# Redesigning a Two-Helix Minibinder Against an Archaeal PPC Domain Protein

Let's start with the two molecules. The target is a PPC domain-containing protein from Archaea, and the sequence used here may be one domain of it.

Target sequence: MSTNYTVILDDNEDIFSALETFAKENEITYGMIISAKGAIKHFDIISHGQRGTVEKINYKREFEVNALSGKIDVKDGGIRIKMNALVSSSGFTPITGELLNGKVAGSLQIVIRKVDMKKMIEA

The binder is a 64-residue minibinder, and this is where it begins.

Starting binder sequence: SRIAEIEARILQLAIFLDFLQDMLNDRPDEFTDDEKEKIREQIQDTRRALRELREELEEEERRQ

A model of the two together, with the target as the first chain:
């Protein structure tokens, strides 16, 4: 028996807004973003440079999502989503960092695990 | 590639570590003292795993 959800997002959907809506509809109070397959565009990503400097970079073109990991948590009636991504595109060195926003390019399939903290701690 | 696999695992564990820390920092009243102790153990285990993966990444980058 699986507690995983598969979310399929269509072209031009706002990734964070769609995930927020999905989490509300499915009553996900604690969630982990396990993986994704597809592409994104029009996104901001943060990477940490040497000595802890923060670089925010905007990309308008399409990048393939090679890995997506994140958390979903409900606090004070609001949903918090944080995602780290590994993305690539032809002619670019792969990029890793915290994804701040972005839109789906073509399609994006995201696997989310609803977390039961009591069960996770027992394991 | 091997580097990409290690990077993906690091991303996953880093988020998991953040998640565990949030439970202790933001929601301590949801857990018993025994449960908090188990969370702290998982935090230390995850930190160790991250350290090992980061070392493996550095070694793999030297080979590339």
């Amino acid at each position: 028996m699986s507690t995983n959800y598969t979310v399929i997002l269509d072209d031009n959907e706002d990734i964070f807004s769609a995930l927020e809506t999905f989490a509300k509809e499915n009553e996900i109070t604690y969630g982990m973003i396990i993986s994704a397959k597809g592409a994104i565009k029009h996104f901001d990503i943060i990477s940490h440079g040497q000595r802890g400097t923060v670089e925010k970079i905007n990309y308008k073109r399409e990048f393939e999502v090679n890995a997506l990991s994140g958390k979903i948590d409900v606090k004070d009636g609001g949903i918090r989503i944080k995602m780290n991504a590994l993305v690539s595109s032809s002619g670019f060195t792969p990029i890793t960092g915290e994804l701040l926003n972005g839109k789906v390019a073509g399609s994006l399939q995201i696997v989310i695990r609803k977390v039961d903290m009591k069960k996770m701690i027992e394991a | 590639s091997r580097i990409a696999e290690i990077e993906a695992r690091i991303l996953q564990l880093a988020i998991f570590l953040d998640f565990l820390q949030d439970m202790l920092n933001d929601r301590p009243d949801e857990f018993t003292d025994d449960e908090k102790e188990k969370i702290r153990e998982q935090i230390q285990d995850t930190r160790r795993a991250l350290r090992e993966l980061r070392e493996e990444l550095e070694e793999e980058e030297r080979r590339q």

Now the site. The target offers a strand surface with two characters. Part of it is fairly neutral: Tyr30, Met32, Asn66, Ala67, Ser69, Gly70, Asn84, Ala85, Leu86 and Thr96, with Pro94 in a nearby loop. Part of it is charged, mostly positive: Lys71, Lys75, Arg80 and Lys82, with Asp73 as the acidic exception. Beside the strands, a target helix contributes Met117, Lys118, Met120 and Ile121.

The binder has two helices joined by a loop. Its helix 1 lies over the strands, with Leu11 and Ile15 on the neutral part and Asp18, Asp22 and Asp26 among the positive charges. Its loop and helix 2 face the target helix.

Every structure and every outcome in this talk is computed, not measured, and the predictions about binding may be mistaken. Each design is compared with the running best, meaning the best binder so far, and only a design predicted to improve on it replaces it. At each one, pause and make your guess.

## E35Y

The substitution sits at the start of the binder's helix 2. In the running best, the binder's Glu35 lies along the target's Lys118 and forms a salt bridge with it. Tyrosine is larger, aromatic and uncharged.

For the binder carrying E35Y, the association with the target is predicted to be strongly disfavored relative to the running best. The model gives no reliable placement for Tyr35, so its new contacts can't be described. A plausible reason is the loss of a negative charge opposite Lys118. Glu35 stays.

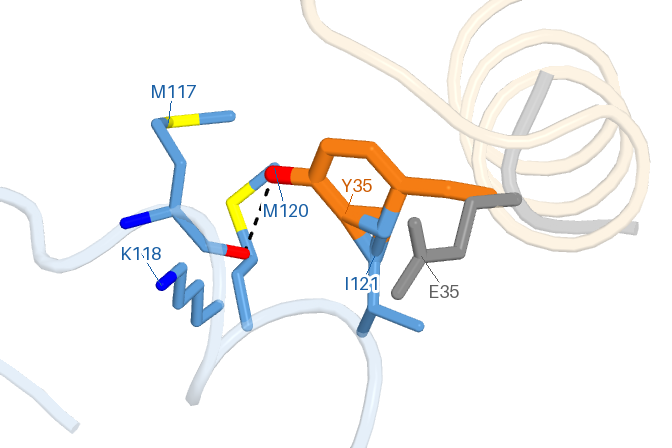
Close-up of E35Y with the old side chain in gray, the new one in orange and the target's Met117, Lys118, Met120 and Ile121 in blue. Only one of the repeated predictions is pictured each time, with dashes for its possible hydrogen bonds; the text follows the consensus of the predictions, so the two can differ.

## R27N and E30K

Both substitutions are in the binder's loop. Arg27 is busy: it packs against the target's Tyr30 and hydrogen-bonds to it, forms a salt bridge with Asp73, and reaches the backbone of Val74 with another hydrogen bond. Glu30 hydrogen-bonds to Tyr30, while its own backbone bonds to Lys118.

Carrying R27N and E30K, the binder is probably a much weaker binder than the running best. Again the pose is too uncertain to read contacts from. One possible contributor is E30K, which brings a positive charge toward Lys118, but the two substitutions arrive together and this design can't separate them. Both original residues stay.

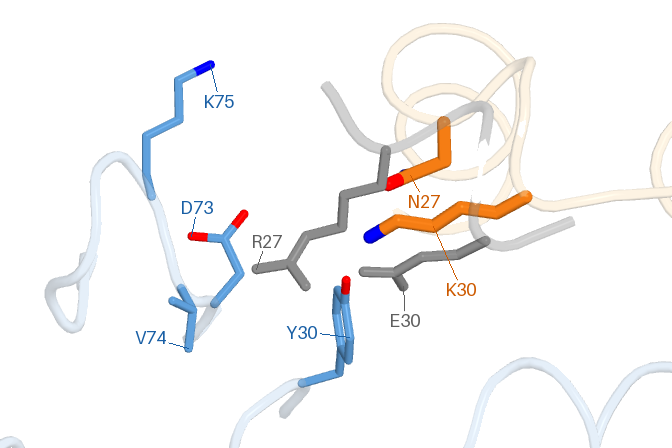
Close-up of R27N and E30K with the target's Tyr30, Asp73, Val74 and Lys75.

## Q12A and Q42M

Gln12, in the binder's helix 1, only grazes the target's Ser69. Gln42, in helix 2, uses its side chain to hydrogen-bond to the backbone of the target's Met120. The substitutions make the first residue small and the second nonpolar and flexible.

The affinity of the variant with Q12A and Q42M is estimated to be higher than that of the running best. Ala12 still only grazes Ser69. Met42 gives up the hydrogen bond and rests against Met120 instead. Perhaps a nonpolar side chain simply suits a nonpolar neighbor better here, though the pair is never split. Both substitutions are carried forward.

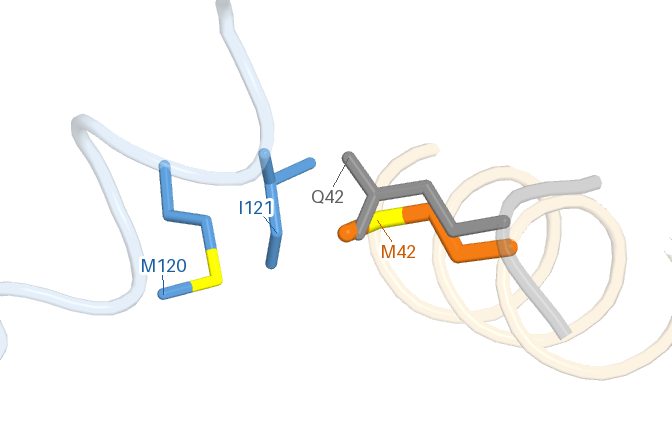
Close-up of Q42M with the target's Met120 and Ile121.

## R27Y and E61R

We return to loop position 27, this time with an aromatic residue. Arg27 still has its hydrogen bonds to Tyr30 and to the backbone of Val74, its salt bridge with Asp73, and packing against Tyr30 and Lys75. Glu61, far along the binder's helix 2, has no lasting contact with the target.

The binder is changed by R27Y and E61R, and what follows for binding is a predicted enhancement. Tyr27 packs against Tyr30 and Met117, and it hydrogen-bonds to Asp73 and to the backbone of Val74. Arg61 touches nothing steadily. Elsewhere, the binder's Met23 picks up Met120, Phe31 picks up Lys118 and Met42 picks up Ile121, while Phe19 and Met23 let go of Tyr30.

Tyrosine can pack as an aromatic and still hydrogen-bond, which may be why it serves well here without arginine's charge. That remains an inference, since E61R came along too. Both are kept.

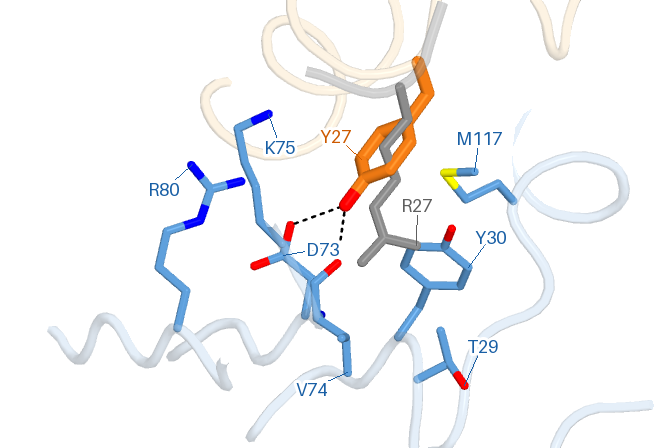
Close-up of R27Y with the target's Thr29, Tyr30, Asp73, Val74, Lys75, Arg80 and Met117.

## I15Y

Ile15 is in the middle of the binder's helix 1, lying against the target's Ser69, Gly70, Lys71 and Asn84. Tyrosine brings a ring and a hydroxyl group.

Under I15Y, binding to the target is predicted to be much worse. Yet the contact list looks healthy: Tyr15 lies against Ser69, Gly70, Lys82, Met83 and Asn84, and hydrogen-bonds to Asn84. Around it, Leu11 loses Leu86 but gains Ser69, Asp18 trades its salt bridge with Lys82 for one with Lys71, and Met23 loses Met120.

The contacts at position 15 don't explain the drop. The larger side chain may disturb its neighbors, but that is a guess. Ile15 stays.

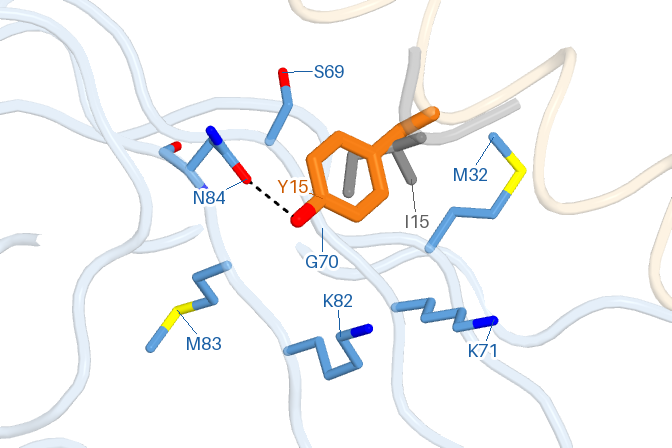
Close-up of I15Y with the target's Met32, Ser69, Gly70, Lys71, Lys82, Met83 and Asn84.

## L11K

One helical turn earlier, the binder's Leu11 packs against the target's Asn84, Ala85 and Leu86. The substitution puts a long, positively charged side chain there.

For the binder carrying L11K, the association with the target is predicted to be strongly disfavored relative to the running best. No dependable pose comes with it, so we can't say where Lys11 goes. The likely trouble is a charge placed where a nonpolar side chain had been meeting Ala85 and Leu86. Leu11 stays.

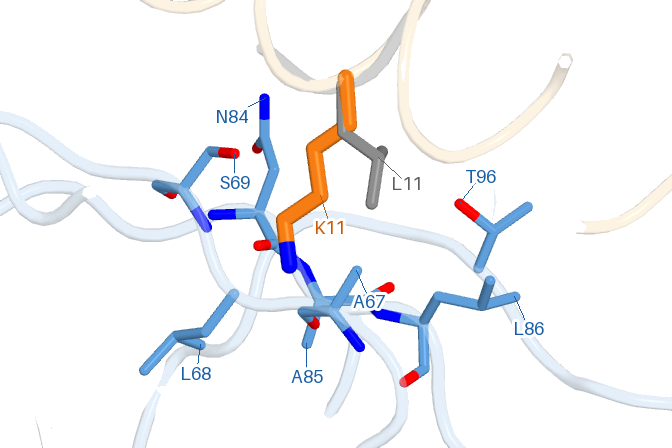
Close-up of L11K, laid onto the pose of the earlier design, with the target's Ala67, Leu68, Ser69, Asn84, Ala85, Leu86 and Thr96.

## A14H and F16N

Both positions are in the binder's helix 1. Ala14 makes only slight contact with the target's Asn84. Phe16 packs against Met120 on the target helix.

Carrying A14H and F16N, the binder is probably a weaker binder than the running best. His14 touches Asn84 as lightly as alanine did. Asn16 loses Met120 and has only a faint contact with Met32. A small polar side chain is a poor substitute for an aromatic one beside methionine, which may account for the loss, although A14H can't be ruled out as a contributor. Neither is kept.

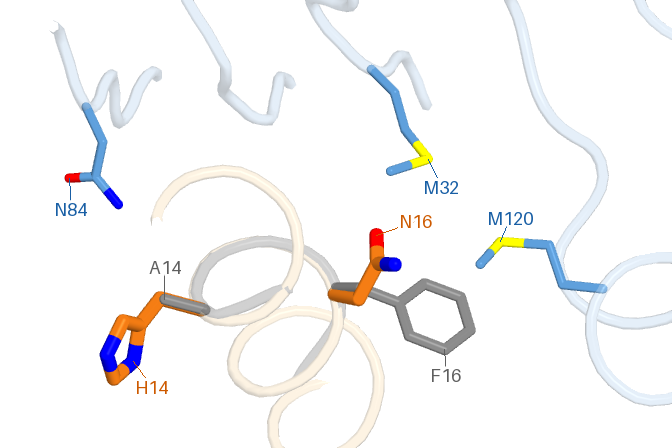
Close-up of F16N and A14H with the target's Met32, Asn84 and Met120.

## I15L

Back to position 15, now with a gentler substitution. Isoleucine, touching Ser69, Gly70, Lys71 and Asn84, becomes leucine: same size, equally nonpolar, differently branched.

The I15L variant's affinity for the target is estimated to be lower than that of the running best. Leu15 keeps Ser69 and Gly70 and adds Met32, but loses Lys71 and Asn84. Nearby, Asp18 again moves its salt bridge from Lys82 to Lys71, Phe19 gains Tyr30 and Gly31, and Asp26 stops packing against Lys75.

With size and polarity matched, the difference in shape is the natural suspect. Ile15 stays.

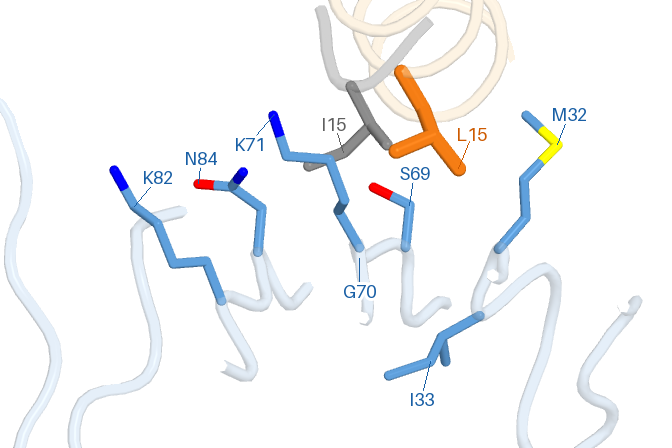
Close-up of I15L with the target's Met32, Ile33, Ser69, Gly70, Lys71, Lys82 and Asn84.

## F31V

Phe31, at the end of the binder's loop, lies against the target helix at Met117, Lys118 and Ile121. Valine is still nonpolar, but much smaller.

The binder is changed by F31V, and what follows for binding is a predicted impairment. Val31 no longer reaches Met117 and makes only light contact with Lys118 and Ile121. Met42 loses Ile121 as well, while Phe19 gains Tyr30. The simplest reading is that valine is too small to cover what phenylalanine covered. Phe31 stays.

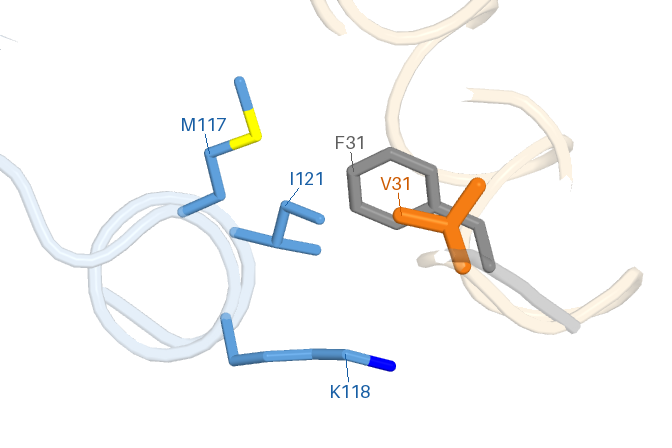
Close-up of F31V with the target's Met117, Lys118 and Ile121.

## A4M

Now to the beginning of the binder's helix 1. Ala4 has just a slight contact with the target's Leu86. Methionine is longer, flexible and nonpolar.

Under A4M, binding to the target is predicted to be better. Met4 packs against Asn66, Leu86 and Pro94. The likely reason is reach: a longer nonpolar side chain covers surface that alanine leaves open. This substitution comes alone, so the predicted gain belongs to it. It is carried forward.

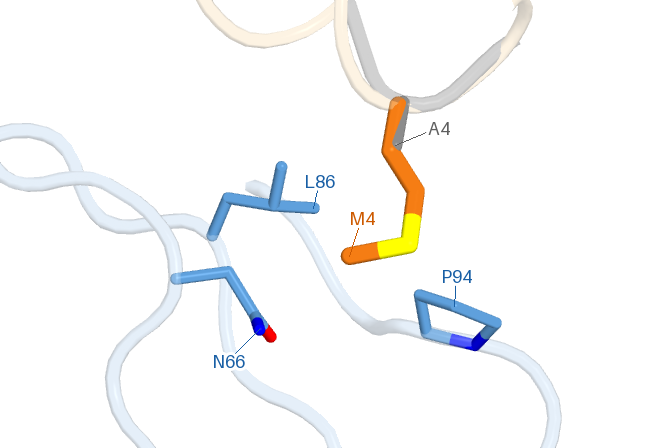
Close-up of A4M with the target's Asn66, Leu86 and Pro94.

## F19V

Phe19 is in the binder's helix 1, packed against the target's Lys71, Val115, Met117 and Met120. As at position 31, the substitution trades phenylalanine for the smaller valine.

For the binder carrying F19V, the association with the target is predicted to be favored over the running best. Val19 lies against Tyr30, Met32 and Met120. The binder's Asp22 now packs against Tyr30 and hydrogen-bonds to it, while Tyr27 loses its bond to the backbone of Val74.

Perhaps the smaller side chain leaves room for Asp22 to meet Tyr30. The substitution is kept, and it is a useful warning that covering more surface isn't always better.

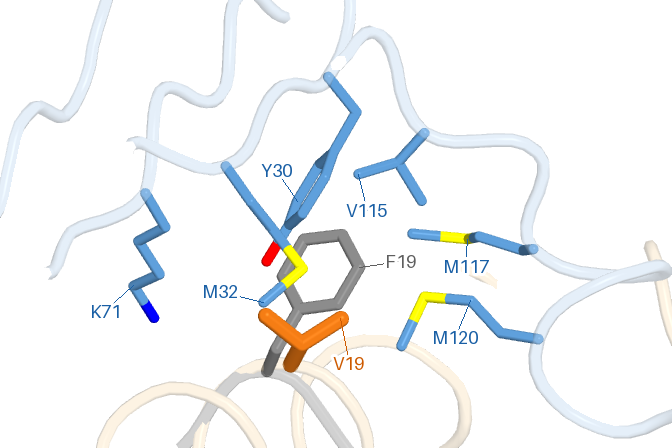
Close-up of F19V with the target's Tyr30, Met32, Lys71, Val115, Met117 and Met120.

## I15Q and D26Q

Two helix 1 positions change together. Ile15 now packs against the target's Ser69 and Gly70. Asp26 forms a salt bridge with Arg80, and its backbone hydrogen-bonds to Lys75, though it also sits near the like-charged Asp73. Glutamine is polar and uncharged at both places.

Carrying I15Q and D26Q, the binder is probably a much weaker binder than the running best. Gln15 keeps Ser69 and Gly70, and its side chain hydrogen-bonds to the backbones of Ile33 and Gly70. Gln26 has only light contact with Lys71, Lys75 and Arg80. Further up the helix, Met4 and Glu7 lose Leu86, and Leu11 loses Asn84.

Losing a negative charge near Arg80 may matter, but the two substitutions can't be told apart. Neither is kept.

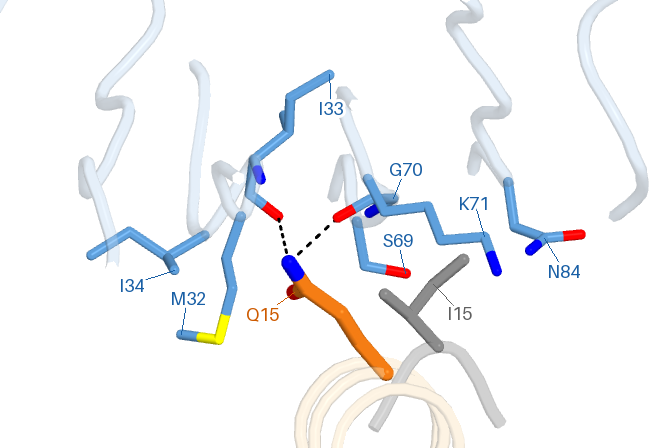
Close-up of I15Q with the target's Met32, Ile33, Ile34, Ser69, Gly70, Lys71 and Asn84.

## E7L and R63K

Glu7, in the binder's helix 1, packs against the target's Leu86 and Thr96. Arg63, near the end of helix 2, has no lasting target contact.

The affinity of the variant with E7L and R63K is estimated to be close to that of the running best. Leu7 keeps Leu86 but loses Thr96, and Lys63 remains uninvolved. Leucine's better match to Leu86 may be offset by the lost contact. The running best is unchanged.

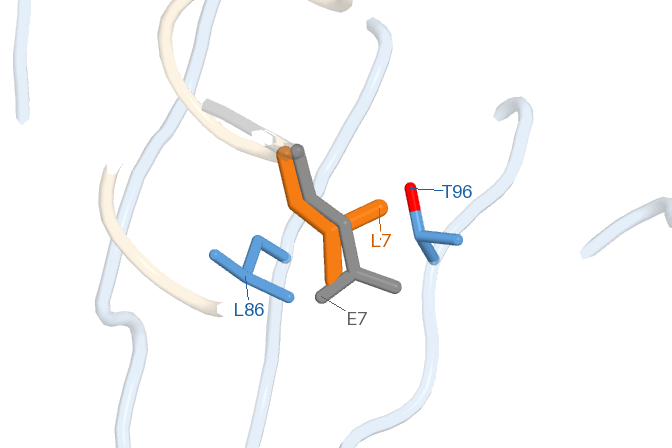
Close-up of E7L with the target's Leu86 and Thr96.

## E55A

Glu55, in the binder's helix 2, has no steady contact with the target. Alanine removes its charge and most of its side chain.

The binder is changed by E55A, and what follows for binding is, by prediction, no net effect. Ala55 touches nothing either, which fits the result. Asp26 gains some packing against Lys75, without a visible benefit. Glu55 stays.

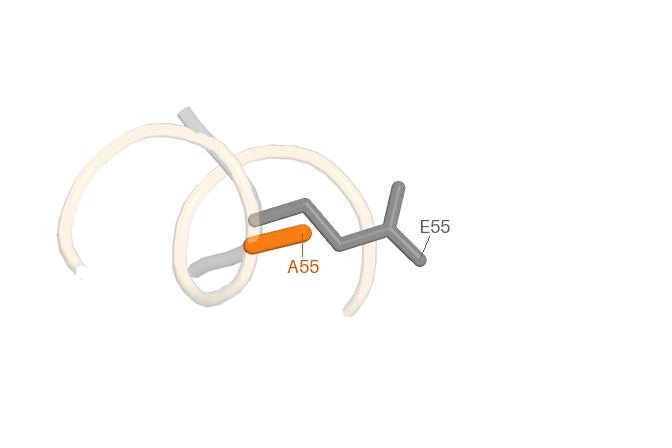
Close-up of E55A, where no target residue is close enough to be drawn.

## E30L

Here is loop position 30 again, on its own. In the running best, the binder's Glu30 meets the target through its backbone, which hydrogen-bonds to Lys118. Leucine swaps a charged side chain for a nonpolar one.

Under E30L, binding to the target is predicted to be essentially unaffected. The backbone bond to Lys118 survives, as it reasonably might, since it doesn't use the side chain. Asp26 also gains a salt bridge with Lys75. Glu30 stays.

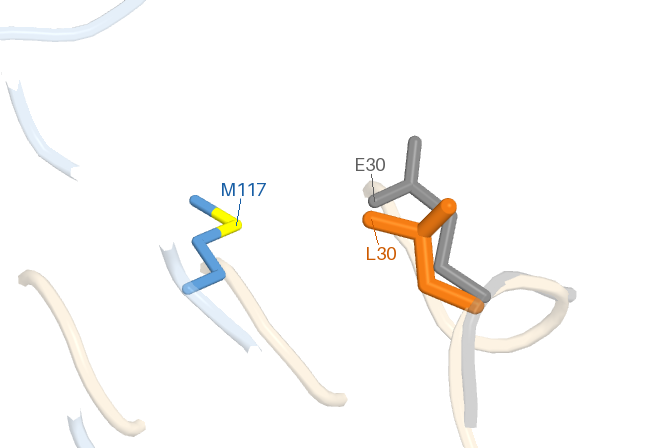
Close-up of E30L with the target's Met117.

## F16Y

Position 16 also returns, without a partner. Phe16 packs against the target's Met120, and tyrosine keeps the ring while adding a hydroxyl group.

For the binder carrying F16Y, the association with the target is predicted to be on par with the running best. Tyr16 still packs against Met120, while Met23 loses Ile121. Keeping the aromatic ring probably keeps most of what matters here. Phe16 stays.

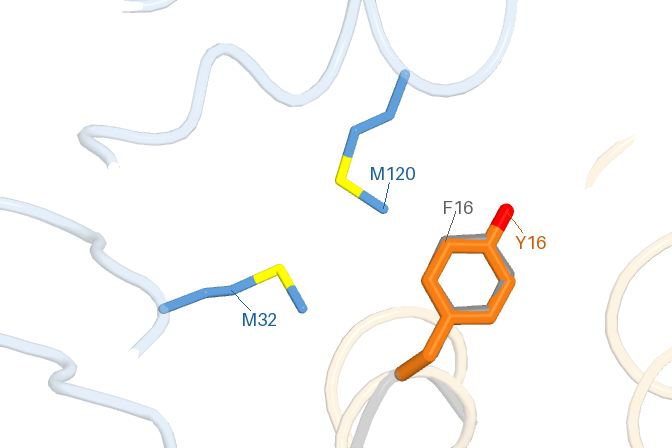
Close-up of F16Y with the target's Met32 and Met120.

## The design that remains

The overall best is the binder that carries Q12A, Q42M, R27Y, E61R, A4M and F19V. It is predicted to bind far better than the starting binder, and its modelled interface is a confident one.

Final binder sequence: SRIMEIEARILALAIFLDVLQDMLNDYPDEFTDDEKEKIREMIQDTRRALRELREELEEERRRQ

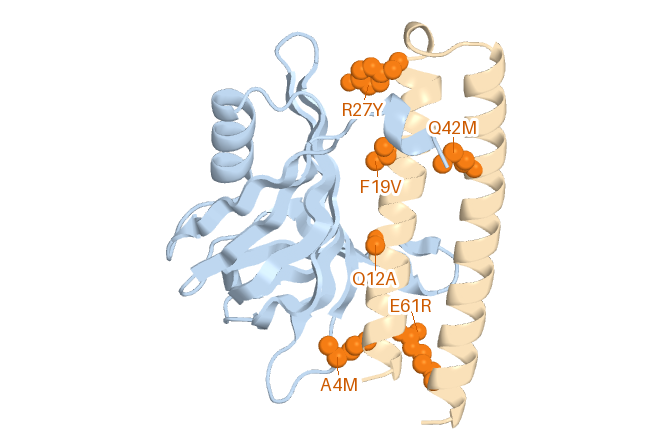
The whole final complex, with the target in pale blue, the binder in pale orange and the side chains that differ from the start as orange spheres.

## What this target wants from a binder

The predictions favor a helix 1 that keeps nonpolar side chains over the neutral strands. Position 4 wants length, as methionine provides near Asn66, Leu86 and Pro94. Position 11 favors leucine over lysine. Position 15 is the strictest: tyrosine and leucine are each predicted to weaken binding, and so is glutamine, though only alongside D26Q. Extra contacts there are no guarantee.

Facing the target helix, fit matters more than bulk. Position 31 favors phenylalanine over valine, while position 19 favors valine over phenylalanine. Position 16 accepts either phenylalanine or tyrosine, and asparagine looks poor, with some doubt because A14H accompanied it. Methionine at 42 appears helpful beside Met120 and Ile121, but it arrived with Q12A.

For charge, the predictions favor acidic side chains opposite the target's lysines and arginine: Glu35 near Lys118, and probably Asp26 near Arg80. Asp18 and Asp22 make similar salt bridges in the final model, but were never varied. At position 27, tyrosine looks like a good partner for Tyr30, Met117 and Asp73, though E61R came with it. Position 30 tolerates leucine; lysine there is suspect, but was tried only with R27N.

What to avoid, then, is a positive charge on the neutral strands, the loss of acidic groups beside the target's positive ones, and the assumption that a larger side chain or a longer contact list means stronger binding. Positions that don't touch the target, such as 55, offer little to gain in these predictions.